# A helical minibinder against a bacterial OsmC family protein

An arginine on one of the target's helices was the most distinctive residue of this site, offering both a positive charge and a long side chain to pack against. The target was a bacterial OsmC family protein, and the binder was a 74-residue minibinder that faced it with two helices and their connecting loop. Nothing was measured in the laboratory: all structures and outcomes came from computational prediction.

Target sequence: MITSKITYNGELRTTCEHIRSGDSFKTDAPTDNNGLGQAFSPTDTVATALGSCMLTMMGIKANSLQIDLTDSSVEITKHMAPDPRRIIKIEANLSLPSAISDKHRKILIRIANTCPVLHSLHPDIEKIITFSWVR

Starting binder sequence: GELTEEQLKQLERILSQYNSVAKNSAEVFQAFAEDDEPDEDYYEEFGQAYRYFRRQFEYLREKFLDILEEAENQ

In silico complex, binder last:
């Protein structure tokens, strides 16, 4: 089965359909690359996928530990370099529930570092991952 | 030959990346070491983390050696 279908809508925008579910999202080129910045850029989706993947892996482990991670969040900052234009650094700042024990915090920290998106990113991309237990 | 300004910038970026990778790996492997009740997934998770950080360090070493080879041929 095809994973997704991407349609060019003109004006540097696309619609990205996930075939199995029918869910979709749109992209727009960023303002510093001829776009209007009105949606995720393609490289924004790459950086954002890291945050989504870490929370998903942590969620799976949290279920086995009977911990509720609902409303946890990640703030992603993407940094670009020229020549070639590429992602050079991703900062990921996680906010997680304060009620989680020190033992479980350490497990969740190590699990965030096993996500498959992290393994798939080019090694030249610097990844800065920080955890705050404040929710 | 002598290192060019661009080669010096590349080395500075490599050193920054080494520091970041080292700090991250130390935190992760400290967390594995402090787990005194490992579950059935522990060793697979350790292996994944180990392979990820090994790949990062190997890549940075290769980039460093490439710069030295360039300078040697100038």
């Amino acid at each position: 089965m095809i994973t997704s279908k991407i349609t060019y809508n003109g004006e540097l925008r696309t619609t990205c359909e996930h075939i199995r579910s029918g869910d979709s999202f749109k992209t727009d080129a960023p303002t510093d690359n001829n776009g209007l910045g009105q949606a995720f850029s393609p490289t924004d989706t790459v950086a954002t996928a890291l945050g989504s993947c870490m929370l998903t892996m942590m969620g799976i482990k949290a279920n086995s530990l009977q911990i509720d991670l609902t409303d946890s969040s990640v703030e992603i900052t993407k940094h670009m370099a020229p020549d070639p234009r590429r992602i050079i650094k991703i900062e990921a700042n996680l906010s997680l529930p304060s009620a989680i024990s020190d033992k479980h915090r350490k497990i969740l920290i190590r699990i965030a570092n096993t996500c498959p998106v992290l393994h798939s990113l080019h090694p030249d991309i610097e990844k800065i991952i920080t955890f705050s237990w404040v929710r | 030959g002598e290192l060019t300004e661009e080669q010096l910038k590349q080395l500075e970026r490599i050193l920054s990346q080494y520091n970041s990778v080292a700090k991250n790996s130390a935190e992760v492997f400290q967390a594995f070491a402090e787990d005194d009740e490992p579950d059935e997934d522990y060793y697979e998770e350790f292996g994944q983390a180990y392979r990820y950080f090994r790949r990062q360090f190997e890549y940075l070493r290769e980039k460093f050696l490439d710069i030295l080879e360039e300078a040697e041929n100038q």

That arginine, Arg110, lay near the target's Lys61, Lys103 and Lys106. Farther along the site, a loop from His122 to Ile125 led into a strand. Every substitution below was made in the binder and compared with the running best, initially the starting design.

## Step 1: Q56N

Q56N was predicted to impair binding severely. Gln56, on the binder's second helix, had packed against the target's Pro123 and hydrogen-bonded to Lys127. Asparagine keeps the amide but is one carbon shorter, so lost reach was a possible cause, although the model could not place this variant reliably.

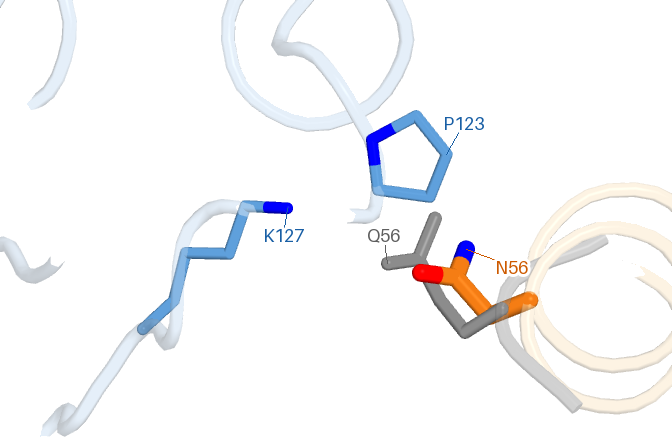
Q56N beside the target's Pro123 and Lys127, with the old side chain in gray, the new one in orange and target residues in blue. In every panel, a dashed line is a polar contact in that particular model; the discussion ignores those that don't recur across predictions.

## Step 2: D35S

With D35S, the binder scored below the running best. Asp35, in the binder's loop, had rested against the target's Arg110 and formed a salt bridge with it, whereas serine offered only a hydrogen bond. The binder's Glu45 gained packing on Thr114, but its Glu37 lost a salt bridge to Lys103. A neutral hydroxyl appeared to be a poor replacement for a carboxylate here.

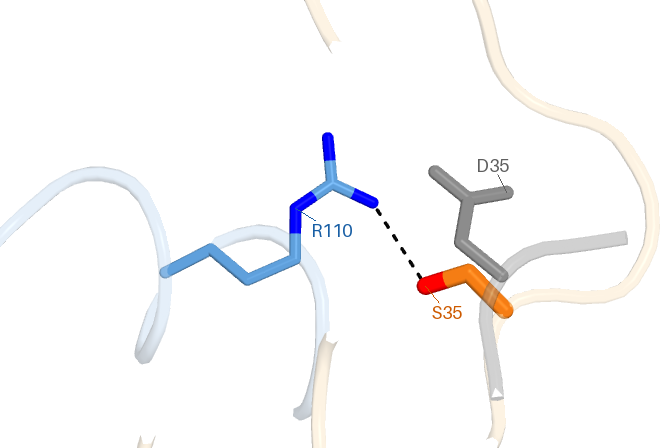
D35S and the target's Arg110.

## Step 3: E37R + F53Y

E37R + F53Y made the design less likely to bind, by the model. Glu37 in the binder's loop had paired with the target's Lys103, while Phe53 on the second helix had only grazed Asn113. No dependable arrangement of the complex emerged. Charge reversal next to a lysine could have caused repulsion, but its effect could not be separated from that of the tyrosine.

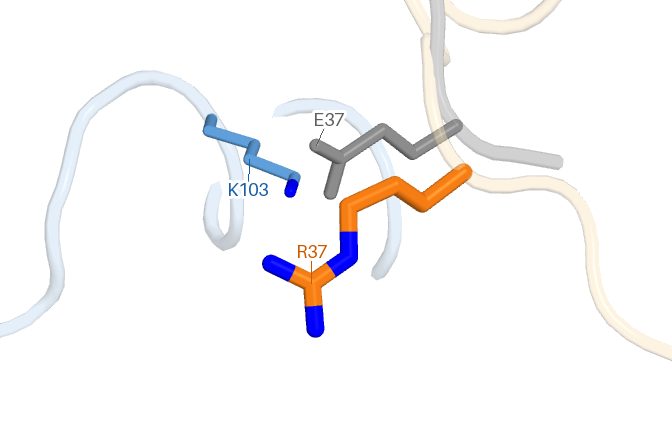
E37R with the target's Lys103.

## Step 4: R55I + Y59R

The pair R55I + Y59R was computed to be unfavorable. On the binder's second helix, Arg55 had brushed the target's Pro123, and Tyr59 had lain across His122, Pro123 and Asp124. The variant's position was too uncertain to reveal new contacts. Losing the aromatic ring may have mattered, though either substitution could have contributed.

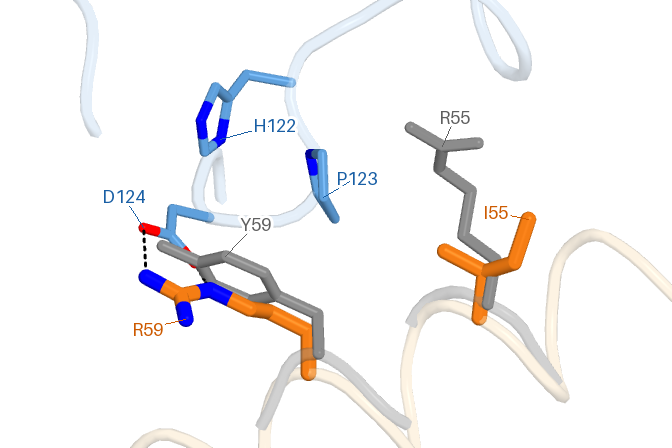
Y59R and R55I by the target's His122, Pro123 and Asp124.

## Step 5: N24V + D35V

N24V + D35V was predicted to diminish binding sharply. Asn24 on the binder's first helix had made marginal contact with the target's Lys127, and Asp35 had held Arg110. Valine's side chain can form neither hydrogen bonds nor salt bridges. With two changes and no trustworthy model of the complex, the cost could not be assigned to one position.

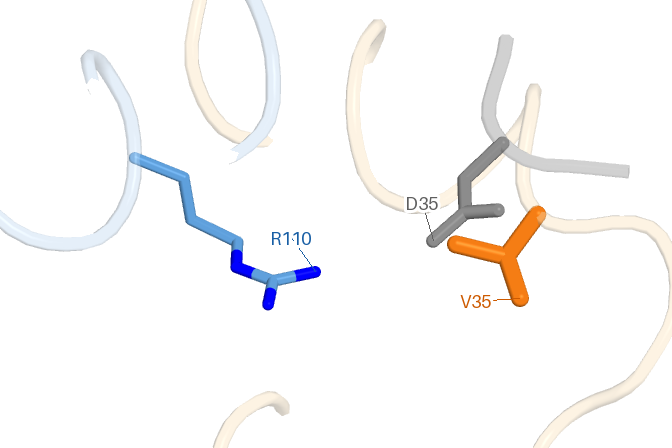
D35V near the target's Arg110.

## Step 6: Q56Y

Q56Y scored below the running best. Tyrosine kept the packing on the target's Pro123 and exchanged the hydrogen bond to Lys127 for bonds to the backbone of Pro123 and Ile125. Meanwhile, the binder's Tyr59 lost its packing on His122. The larger ring may have disturbed its neighbor's fit, a reminder that new hydrogen bonds need not improve an interface.

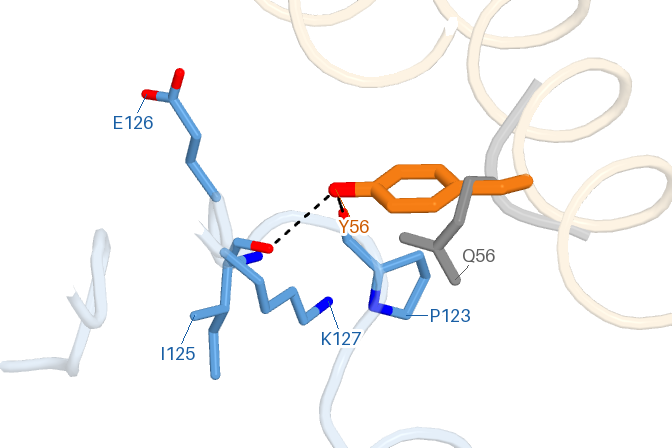
Q56Y among the target's Pro123, Ile125, Glu126 and Lys127.

## Step 7: D39E + D41Q

Together, D39E + D41Q were predicted to impair binding. Asp39 in the binder's loop had formed a salt bridge with the target's Lys61, which Asp41 on the second helix only just reached. One acid grew longer and the other became neutral. Altered geometry or reduced charge might have been responsible, but the model did not settle on a placement that could distinguish them.

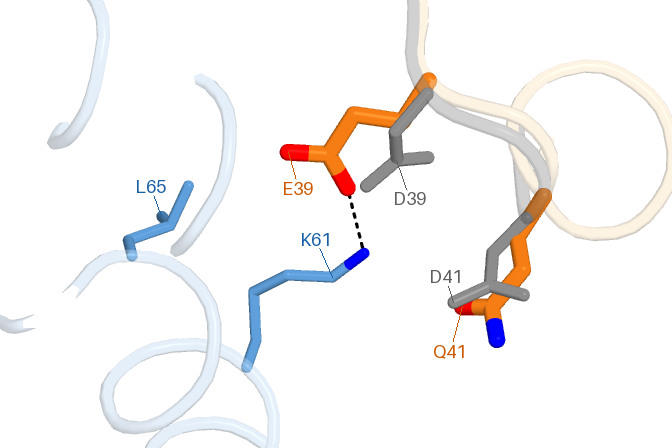
D39E and D41Q with the target's Lys61 and Leu65.

## Step 8: Y42R

By the model, Y42R left the design far less likely to bind. Tyr42 on the binder's second helix had packed against the target's Arg110. The substitution removed a ring and introduced a positive charge beside another, both plausible liabilities, although the new contacts could not be established.

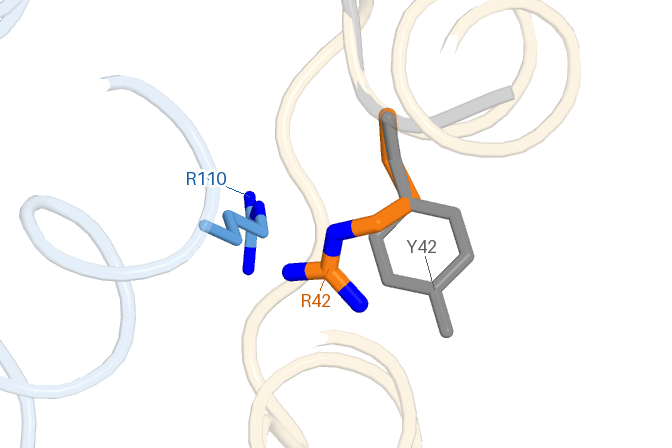
Y42R next to the target's Arg110.

## Step 9: Q17N

Q17N was predicted to improve binding, and it became the running best. Gln17 on the binder's first helix had hydrogen-bonded to the backbone of the target's Asp124. Asparagine bonded to the backbone of both Pro123 and Asp124 and packed against Glu126, which also gained a hydrogen bond from the binder's Ser16.

The shorter amide seemed to suit a close approach to the target's loop. The gain came even though the binder's Arg13 now sat near the like-charged Arg86 of the target.

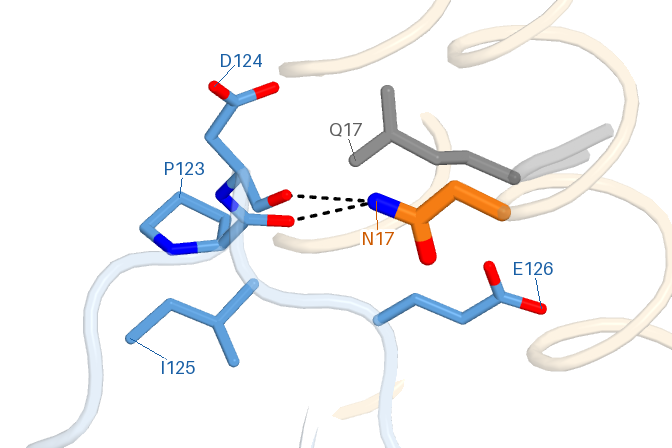
Q17N alongside the target's Pro123, Asp124, Ile125 and Glu126.

## Step 10: Q56N

Q56N, now in the design carrying Asn17, scored far below the running best. In this background the binder's Gln56 had packed on the target's Pro123 without bonding to Lys127, and asparagine scarcely reached either. This suggested that snug packing mattered more than that hydrogen bond. Glutamine seemed to fit a space for which asparagine was too short and tyrosine too bulky.

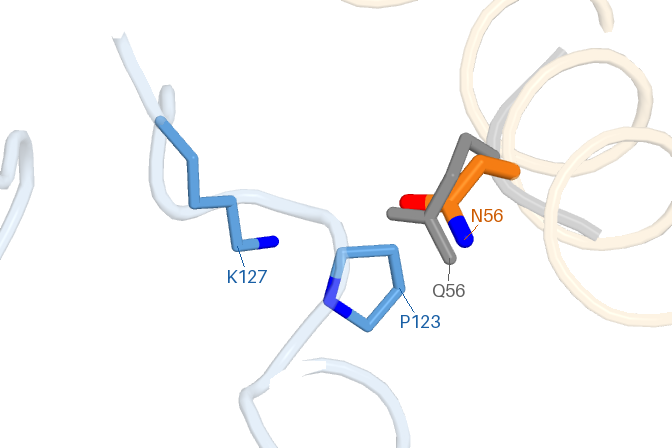
Q56N facing the target's Pro123 and Lys127.

## Step 11: E37I

The model computed E37I to be unfavorable. The binder's Glu37 had by now only a faint contact with the target's Lys103, and isoleucine made no lasting contact at all. The binder's Glu45 also lost its packing on Ile111. An acid may have helped near this basic patch even without a firm salt bridge, which would also fit step 3.

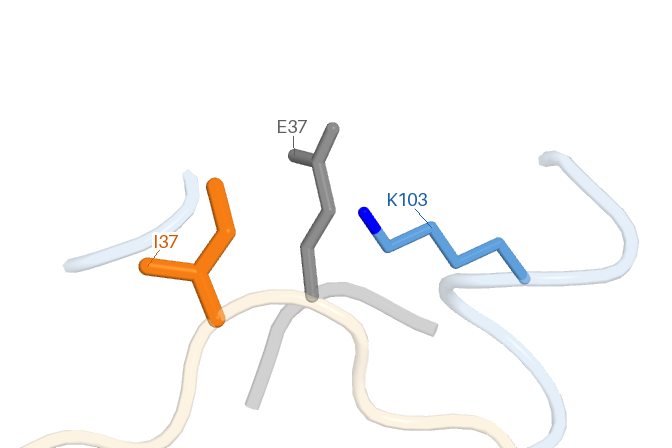
E37I and the target's Lys103.

## Step 12: Y42K

Y42K was predicted to diminish binding greatly. Both the binder's Tyr42 and the new lysine only skimmed the target's Arg110, so direct contact explained little. Elsewhere, the binder's Glu45 lost its salt bridge to Lys61 and its packing on Ile111, while Gln56 regained its hydrogen bond to Lys127. As with arginine in step 8, either the added positive charge or the missing ring may have unsettled this region.

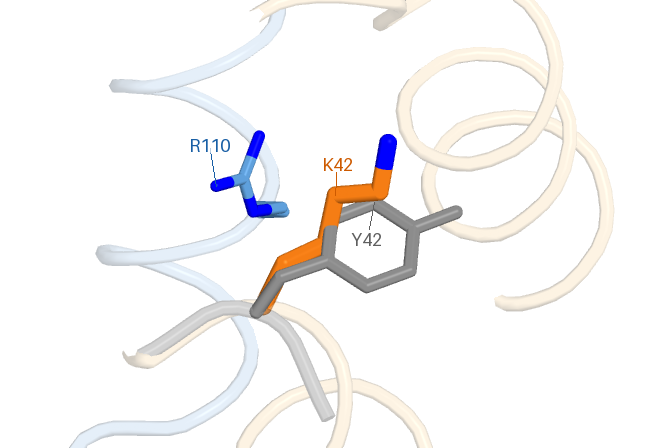
Y42K beside the target's Arg110.

## Step 13: Y59T

Y59T made the design much less likely to bind, by the model. The binder's Tyr59 had covered the target's His122, Pro123 and Asp124, but threonine reached only Pro123. A broad, flat ring apparently suited this loop better than a small branched side chain, consistent with step 4.

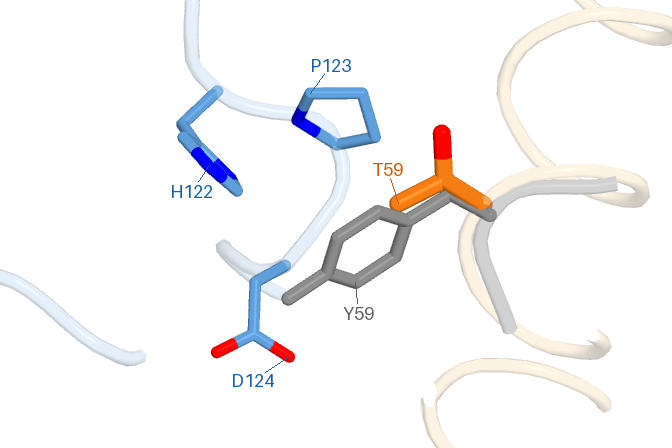
Y59T against the target's His122, Pro123 and Asp124.

## Step 14: K63R

K63R left predicted binding essentially unchanged and was not carried forward. Lys63 on the binder's second helix had formed a salt bridge with the target's Asp124, whereas arginine found no stable partner. That particular bridge seemed to contribute little, although both residues supplied a positive charge.

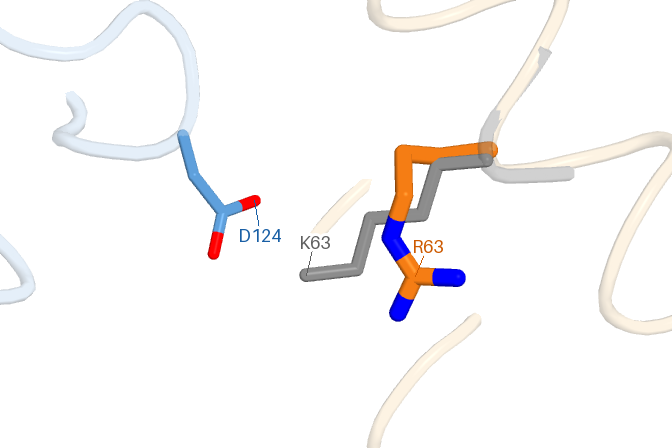
K63R near the target's Asp124.

## Step 15: D35Q

For D35Q, the model predicted impaired binding. The salt bridge from the binder's Asp35 to the target's Arg110 became a hydrogen bond, and the return of the bond between the binder's Gln56 and Lys127 did not compensate. Serine and glutamine had now given similar results despite their different lengths, pointing to negative charge as the useful property.

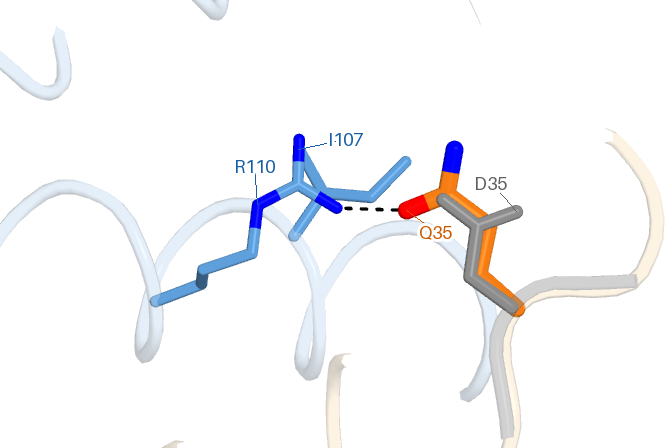
D35Q with the target's Ile107 and Arg110.

## Step 16: S20T + D66Q

S20T + D66Q scored above the running best, and both substitutions joined Asn17. On the binder's first helix, Ser20 had packed against and hydrogen-bonded to the target's Glu126. Threonine kept these interactions and added packing on Ile128, presumably through its extra methyl group. Position 66, on the second helix, had no persistent target contact before or after. Threonine offered the more visible explanation, but neither substitution was tested alone.

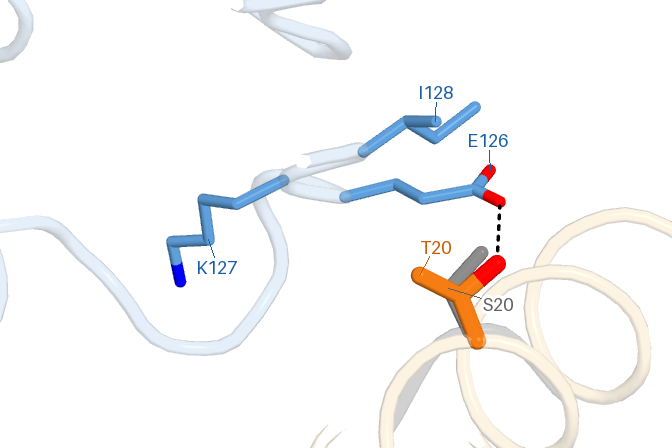
S20T by the target's Glu126, Lys127 and Ile128.

## Step 17: A49L

A49L was predicted to boost binding and became the running best. Ala49 on the binder's second helix had made no consistent contact, whereas leucine packed against the target's Asn113 and Thr114. The binder's Gln48 also gained packing on His119, while its Val28 lost packing on Arg110 and its Glu45 lost packing on Ile111. Filling unused space against the target's helix appeared to outweigh those losses.

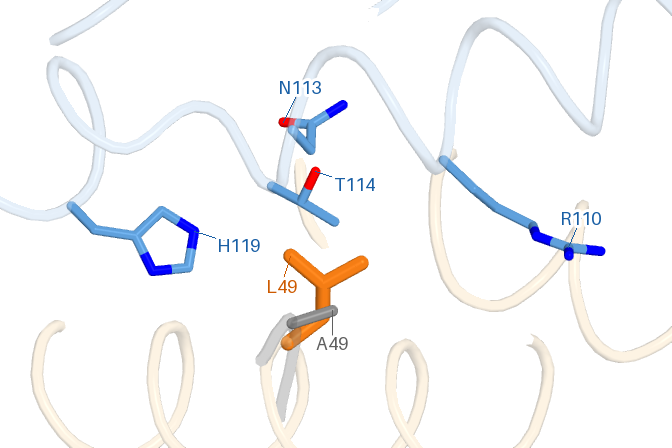
A49L amid the target's Arg110, Asn113, Thr114 and His119.

## The resulting design

The best design overall carried Q17N + S20T + A49L + D66Q. It scored far above the starting design, and its interface was predicted with confidence.

Final binder sequence: GELTEEQLKQLERILSNYNTVAKNSAEVFQAFAEDDEPDEDYYEEFGQLYRYFRRQFEYLREKFLQILEEAENQ

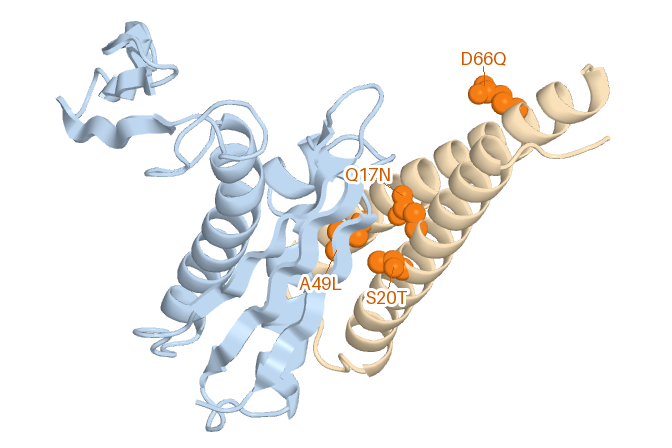
The whole final complex, with the target in pale blue, the binder in pale orange and side chains that differ from the start as orange spheres.

## What this target wanted from a binder

Around the target's Arg110, Lys61 and Lys103, the predictions favored acidic binder residues, most clearly Asp35, with support for Glu37 and, jointly, Asp39 and Asp41. Glu34 and Glu45 also formed salt bridges to the basic patch but were never varied. Tyrosine was preferred to either basic residue tried at position 42, and leucine to alanine at position 49, opposite Asn113 and Thr114.

Along the target's loop and strand, the predictions favored a close fit: a short amide at binder position 17 to bond with the backbone, glutamine at 56 to pack on Pro123, and tyrosine at 59 to cover His122 through Asp124. Threonine at 20 suited Glu126 and Ile128, though it was tested only with Gln66. Position 63 tolerated lysine or arginine.

The changes to avoid, by the model, were removing acids or adding positive charge near the basic patch, shortening or enlarging Gln56, and giving up the ring of Tyr59.